Designing a nanobody against a HicB-like antitoxin

The target, a HicB-like antitoxin domain-containing protein: MIRTYQYYAIFNFAEDGINVTFPDLPGCITCGDSVDEALLMAKEALELFLDGEPVEDIPPPQWLMPELLNLKDKAYLIEASITYY

The starting nanobody: QVQLQESGGGLVQPGGSLRLSCAASGSISSFMAIGWYRQPPGKQREWVATILRRGTTIYADSVKGRFAISRDNAKNTVYLQMNDLKPEDTAVYYCNAGARGSLSWGQGTQVTVSS

Computed backbone of the complex, before any changes:
């Protein structure tokens, strides 16, 4: 069975790259040197984070867009699909 | 595949300090993020701190100001300096790398904070 998950990631545009965090998933963290790389790494990080967790332990996504207190931050909706056997 | 091995745990009194090490069997310079996680007795594993490839550090609220994560790429080792330890810091501590890194959990290292 395949389950699809969607979570917002916050992309923090720092001087030397992009830092990626998931407000609903503490510890699901990555980075990239460009938006395209950061999107790819965000998807990979989300897949790895979710694949290691029982379904009952996966926090539900929040309905609210994460509050972006930093004008350099942007939110991206990241999708991951996990196969359960 | 790079393996990560935790060490440096032990028994310490409240207010004490420990330094944990996460030694890799190969290069860690390409890992996007390396993190410390902990599993308190009878509880789910929780995130503690992460260091990103470019050196940025991020901490869980419960450890900010007390813990410091650092990295030595030449030694392929990540450290967690734990200061002002409290009984609630008692846990098995694990290091792990996500994207472009290791996917498996090690045995961890036990930290016990008790009088």
């Amino acid at each position: 069975m395949i389950r699809t998950y969607q979570y917002y990631a916050i992309f923090n545009f720092a001087e030397d790259g992009i830092n990626v965090t998931f407000p609903d998933l503490p510890g699901c963290i990555t980075c990239g040197d460009s938006v395209d790389e950061a999107l790819l790494m965000a998807k990979e990080a989300l897949e790895l984070f979710l694949d290691g967790e029982p379904v009952e332990d996966i926090p539900p996504p929040q309905w609210l867009m994460p509050e972006l207190l930093n004008l350099k931050d942007k939110a991206y909706l990241i999708e991951a699909s996990i196969t359960y056997y | 595949q790079v393996q990560l091995q935790e060490s440096g745990g032990g028994l310490v009194q409240p207010g004490g300090s420990l330094r944990l090490s996460c030694a890799a069997s190969g290069s860690i310079s390409s890992f996007m993020a390396i993190g410390w996680y902990r599993q308190p007795p009878g509880k789910q594993r929780e995130w503690v701190a992460t260091i990103l490839r470019r050196g940025t550090t991020i901490y869980a609220d419960s450890v900010k100001g007390r813990f410091a994560i650092s990295r030595d790429n030449a030694k392929n080792t990540v450290y967690l300096q734990m200061n002002d330890l409290k009984p609630e810091d008692t846990a098995v501590y694990y290091c792990n790398a996500g994207a472009r890194g290791s996917l498996s959990w090690g045995q961890g290292t036990q930290v016990t904070v008790s009088s």

The target site combines strands (Asn19, Thr21, Ile29 to Cys31), loops (Asp16, Gly27, Asp33) and a helical face (Glu37 to Leu48). Numbering is sequential along each chain, not by an antibody scheme. All structures and affinity shifts here are computed, and none has been checked by experiment.

Each mutant alters the incumbent, the best nanobody so far, and replaces it only if predicted to be better.

1. Binder Leu52 in CDR2 packs against target Asn19 and Ile29 to Cys31, while Arg100 in CDR3 grazes the helix. What does L52A + R100G do? Prediction: The pair is expected to reduce affinity sharply. No reliable binding pose emerges. Removing so much side chain may cost packing, but neither change can be singled out.

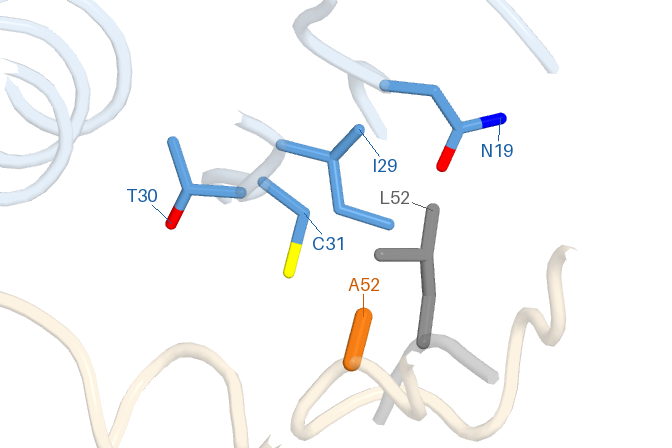
L52A beside target Asn19 and Ile29 to Cys31, with the old side chain gray, the new one orange and target residues blue. Each close-up shows one of several predicted models, with close polar atoms joined by dashes; the text follows the consensus of the predictions, so the two can differ.

2. Binder Arg54 in CDR2 hydrogen-bonds to the backbone of target Asp16 and forms a salt bridge with Asp33. How does R54H fare? Prediction: It is expected to enhance affinity and becomes the incumbent. His54 packs against target Asp16 and Cys31 and hydrogen-bonds to Asp33, while binder Arg53 gains a salt bridge to target Glu37. A compact polar ring may fit here better than a long charged chain.

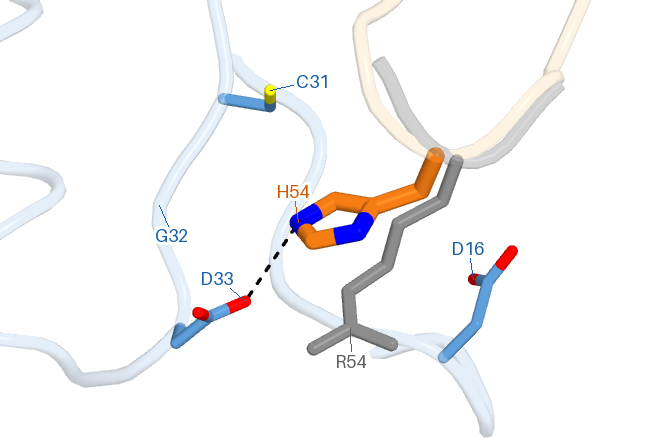
R54H with target Asp16, Cys31 and Asp33.

3. Binder Leu52 lies across the target strands, and Ile58 in CDR2 rests on target Ile29. What follows from L52V + I58Y? Prediction: Together they are expected to enhance affinity, and both are kept. Val52 packs only against target Cys31, Tyr58 spans Thr21 and Ile29, and binder Thr56 gains a hydrogen bond to target Asn19. CDR2 may sit better on the strands, though the credit cannot be divided.

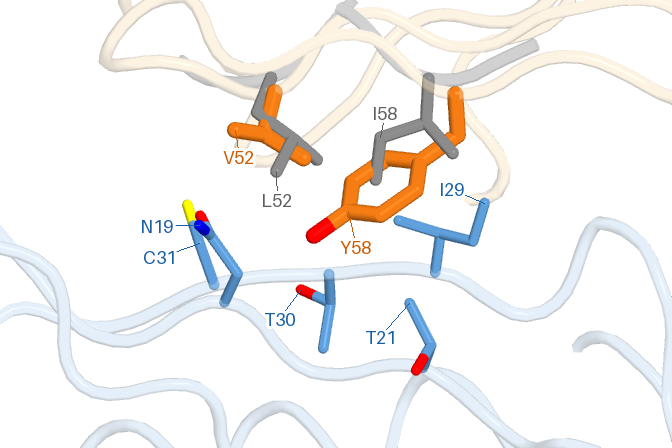
L52V + I58Y with target Asn19, Thr21 and Ile29 to Cys31.

4. Binder Met32 in CDR1 touches target Cys31 and Met41, and Tyr58 covers Thr21 and Ile29. What about M32Y + Y58D? Prediction: This mutant is expected to reduce affinity greatly. Tyr32 packs only against target Met41 and Asp58 only against Ile29, which binder Trp47 no longer reaches. A carboxylate beside hydrophobic Ile29 on an acidic target is a plausible cause.

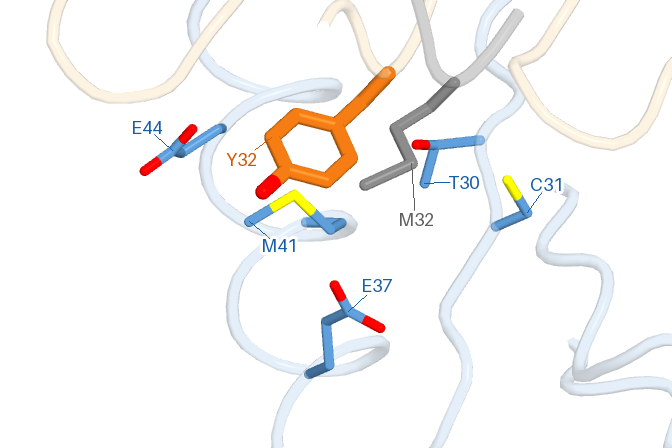
M32Y with target Cys31, Glu37 and Met41.

5. Binder Thr50 in CDR2 packs against target Ile29, and Arg100 brushes Glu44 and Leu48. How does T50K + R100S compare? Prediction: The changes are expected to reduce affinity. Lys50 adds a hydrogen bond to the backbone of target Gly27, and Ser100 meets Phe49. Lysine may be awkward beside Ile29, or the arginine's charge may be missed.

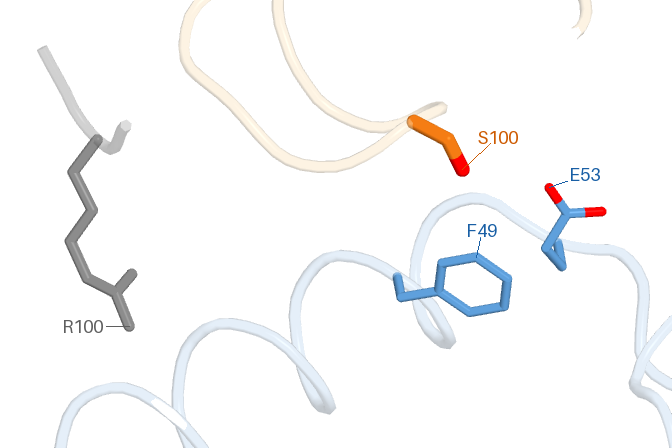
R100S near target Phe49 and Glu53, with the old binder overlaid on the new pose.

6. In the binder's CDR3, Ala99 skims target Leu48 and Leu103 packs against it. What comes of A99T + L103Y? Prediction: Affinity is expected to stay about level. Thr99 remains peripheral, and Tyr103 touches target Leu48 and Phe49. Leucine may already supply the packing that is useful here.

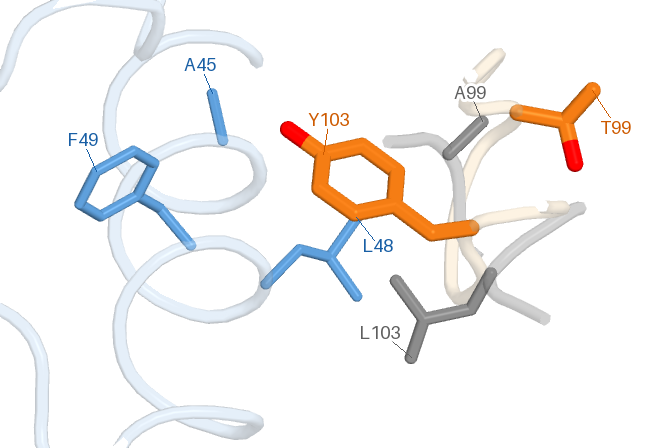
A99T + L103Y with target Ala45, Leu48 and Phe49.

7. Binder Val52 touches target Cys31, while His54 now contacts Asp16, Gly17, Asn19 and Cys31. What is the effect of V52P + H54R? Prediction: They are expected to reduce affinity severely. Pro52 still touches target Cys31 and Arg54 pairs with Asp33, but binder Thr56 loses target Asn19. Arginine was already the less favored residue at 54, and proline may also distort CDR2.

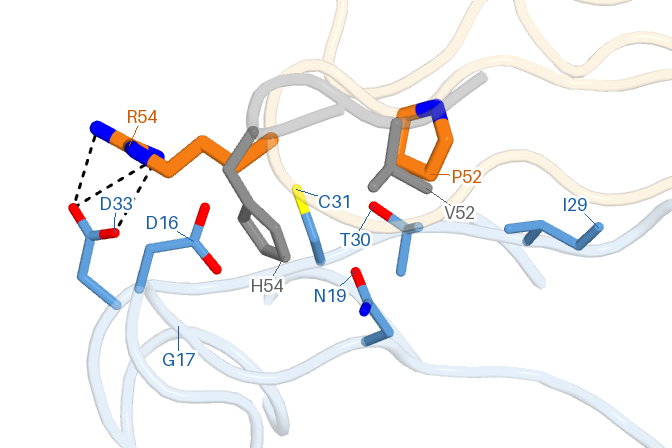
V52P + H54R with target Asp16, Asn19, Cys31 and Asp33.

8. Binder Tyr58 lies over target Thr21 and Ile29, and Gly98 in CDR3 scarcely reaches Leu48. Does Y58I + G98I matter? Prediction: Little difference in affinity is expected. Ile58 keeps only target Ile29, while Ile98 packs against Ala45 and Leu48. A loss and a gain may cancel, or both may be small.

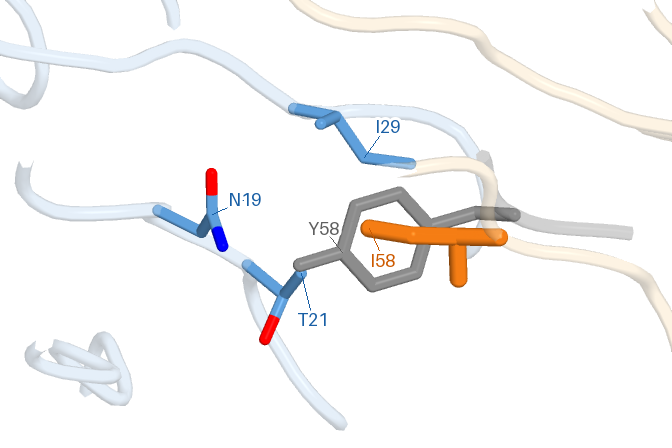
Y58I with target Asn19, Thr21 and Ile29.

9. Binder Thr56 in CDR2 hydrogen-bonds to target Asn19, next to Tyr58 on Thr21 and Ile29. What does T56H + Y58F bring? Prediction: The pair is expected to leave affinity much the same. His56 hydrogen-bonds to target Asp16 instead, and Phe58 covers Asn19, Thr21 and Ile29. The tyrosine hydroxyl therefore seems dispensable.

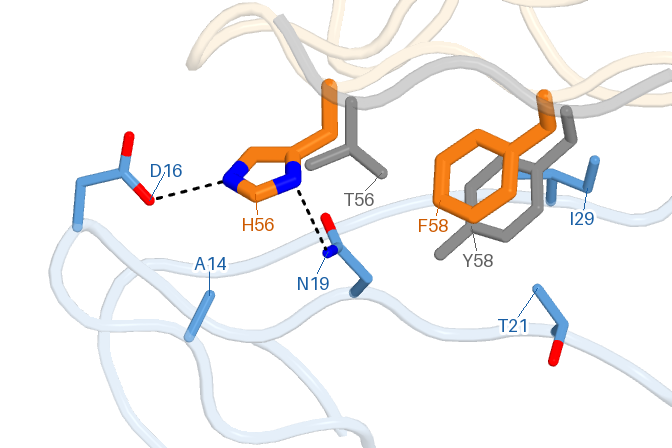
T56H + Y58F with target Asp16, Asn19, Thr21 and Ile29.

10. Binder Thr50 rests against target Ile29. What happens with T50V, which trades a hydroxyl for a methyl? Prediction: The swap is expected to reduce affinity. Val50 still packs against target Ile29, so the contacts do not explain the drop. The position may need a residue both small and polar.

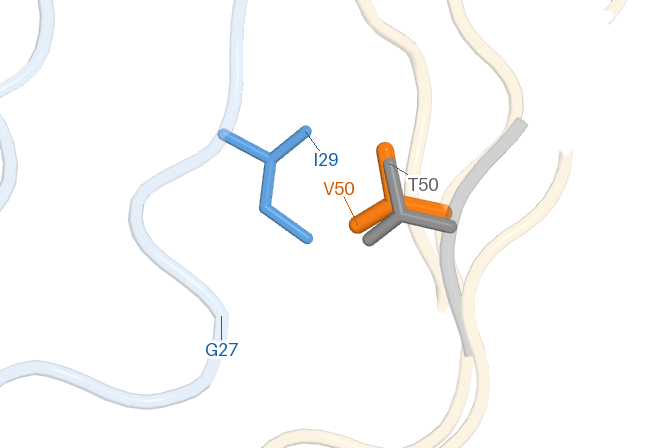
T50V with target Gly27 and Ile29.

11. Binder Arg53 in CDR2 forms a salt bridge with target Asp33. How does R53F do? Prediction: This single change is expected to reduce affinity sharply. Phe53 merely grazes target Cys31. An uncharged ring cannot replace the ion pair, which probably anchors CDR2 to this acidic patch.

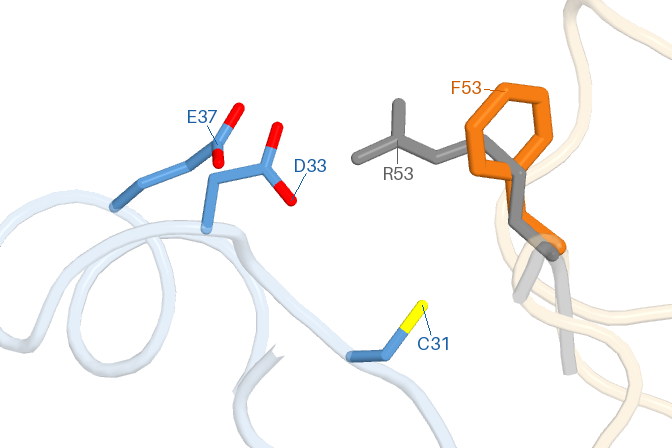
R53F with target Cys31, Asp33 and Glu37.

12. Binder Gly98 has no side chain and only slight contact with target Leu48. What does G98Y do? Prediction: Affinity is expected to hold roughly steady. Tyr98 packs against target Thr30, Glu44, Ala45 and Leu48 and hydrogen-bonds to Glu44. There is apparently room for a ring, but added contacts need not bring a benefit.

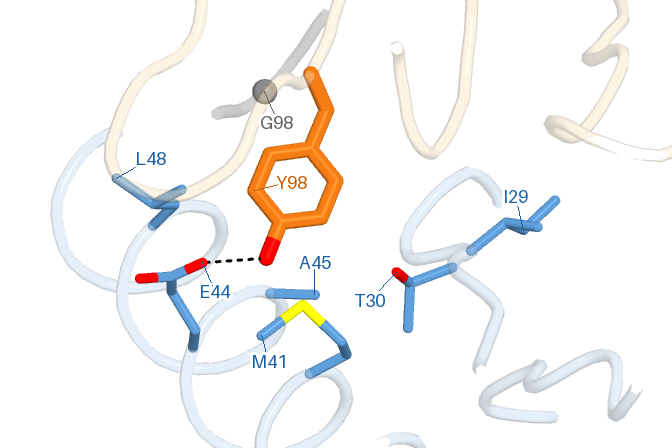
G98Y with target Thr30, Glu44, Ala45 and Leu48.

13. Binder Met32 packs against target Cys31 and Met41, and Gly98 sits near Leu48. How does M32S + G98N fare? Prediction: No appreciable shift in affinity is expected. Ser32 hydrogen-bonds to target Thr30, and Asn98 to Glu44. These polar contacts may offset the lost methionine packing.

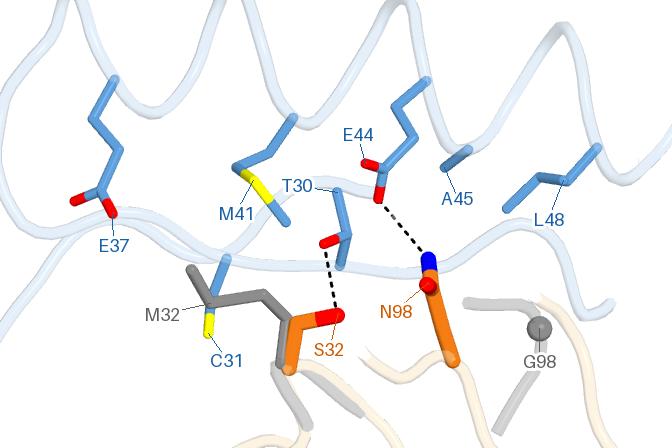
M32S + G98N with target Thr30, Cys31, Met41 and Glu44.

14. Binder Arg53 pairs with target Asp33, and Tyr58 packs against Thr21 and Ile29. What follows from R53K + Y58T? Prediction: The combination is expected to reduce affinity greatly. The model yields no dependable pose. Lysine keeps the charge but lacks arginine's forked hydrogen-bonding group, and threonine covers less surface than tyrosine, so either could contribute.

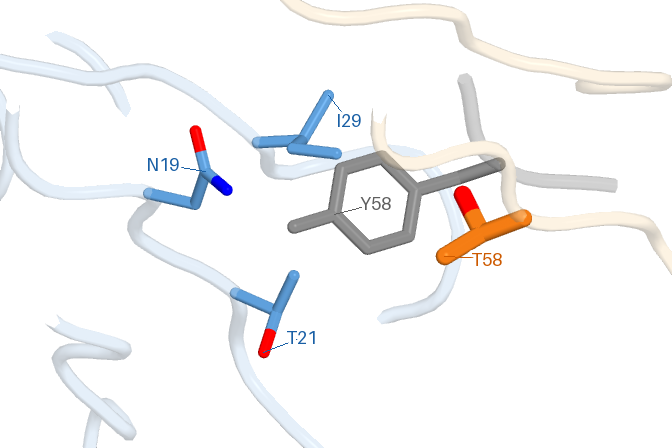
Y58T with target Asn19, Thr21 and Ile29.

15. Binder Met32 contacts target Cys31 and Met41, while Gly98 hardly touches Leu48. What about M32Y + G98L? Prediction: The two are expected to enhance affinity and are carried forward. Tyr32 packs against target Cys31, Glu37 and Met41 and hydrogen-bonds to Glu37. Leu98 covers target Met41 and Ala45, and binder Arg100 settles against target Leu40 and Glu44. The new side chains may work jointly around Met41, which casts further suspicion on Asp58 in mutant 4.

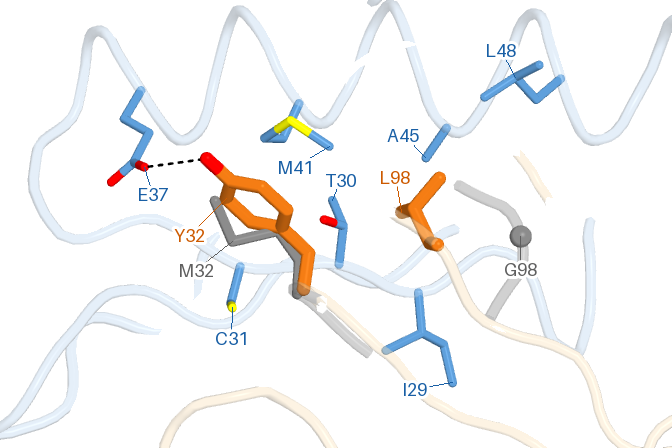
M32Y + G98L with target Cys31, Glu37, Met41 and Ala45.

16. Binder Tyr32 hydrogen-bonds to target Glu37, and Thr50 touches Ile29. How does Y32W + T50Y compare? Prediction: This pair is expected to reduce affinity. Trp32 keeps the packing but loses the hydrogen bond, and Tyr50 touches target Gly27 and Ile29. Binder Tyr37 loses its bond to target Gly27, and binder Leu98 parts from target Met41. The larger rings may crowd their neighbors.

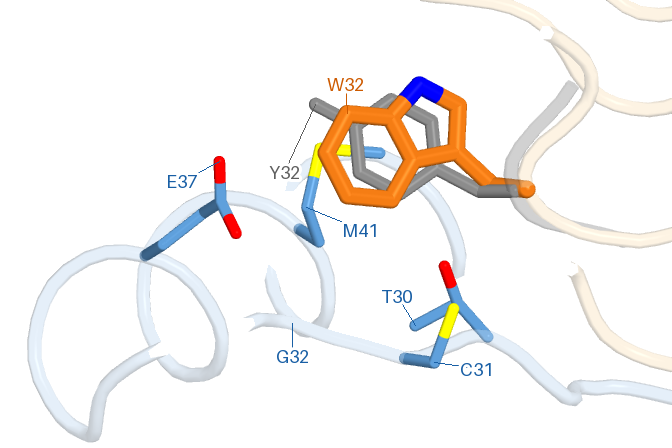
Y32W with target Cys31, Glu37 and Met41.

17. Binder Ala99 lightly brushes target Met41 and Glu44. What is the effect of A99V? Prediction: It is expected to leave affinity essentially unchanged. Val99 is just as peripheral, which probably explains the tolerance. Binder Gln44 loses a hydrogen bond to target Asp57 at no evident cost.

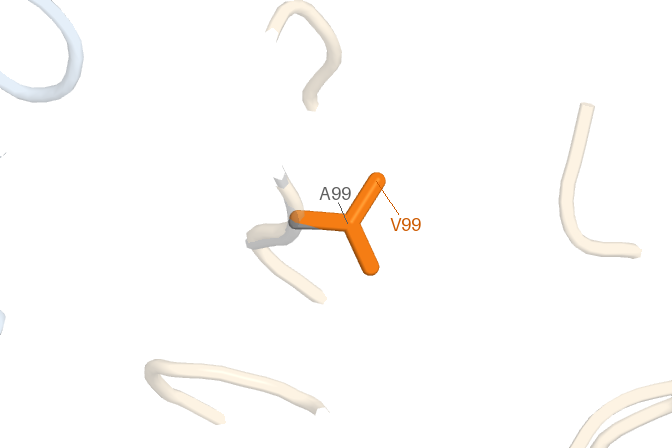
A99V, with no target residue near enough to be drawn.

The best design is mutant 15, which carries M32Y + L52V + R54H + I58Y + G98L and is expected to have far higher affinity than the start. Its modelled interface is a confident one.

Final sequence: QVQLQESGGGLVQPGGSLRLSCAASGSISSFYAIGWYRQPPGKQREWVATIVRHGTTYYADSVKGRFAISRDNAKNTVYLQMNDLKPEDTAVYYCNALARGSLSWGQGTQVTVSS

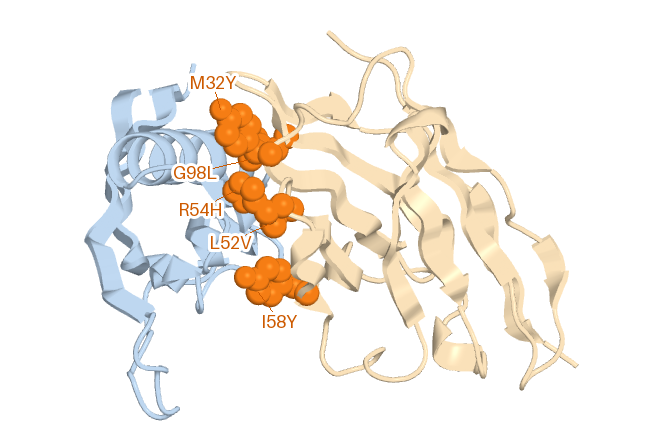
The final complex, with the target pale blue, the binder pale orange and the changed side chains as orange spheres.

For this target, the predictions favor a binder that meets its acidic patch with Arg53, bridging to Asp33 and Glu37, and a compact His54 near Asp16. Over the target strands they favor small, polar Thr50, Val52 against Cys31, a hydrogen-bonding residue at 56, and an aromatic or hydrophobic residue at 58 covering Ile29. On the target helix they favor Tyr32 and Leu98 together around Met41, with Arg100 pairing with Glu44 and a hydrophobic side chain at 103 on Leu48. Binder framework residues Tyr37 and Trp47 support the interface near target Gly27, and position 99 seems tolerant.

The predictions argue against replacing binder Arg53 or Thr50, or restoring arginine at 54. Alanine or proline at 52 and aspartate or threonine at 58 are also suspect, although each appears only alongside another change.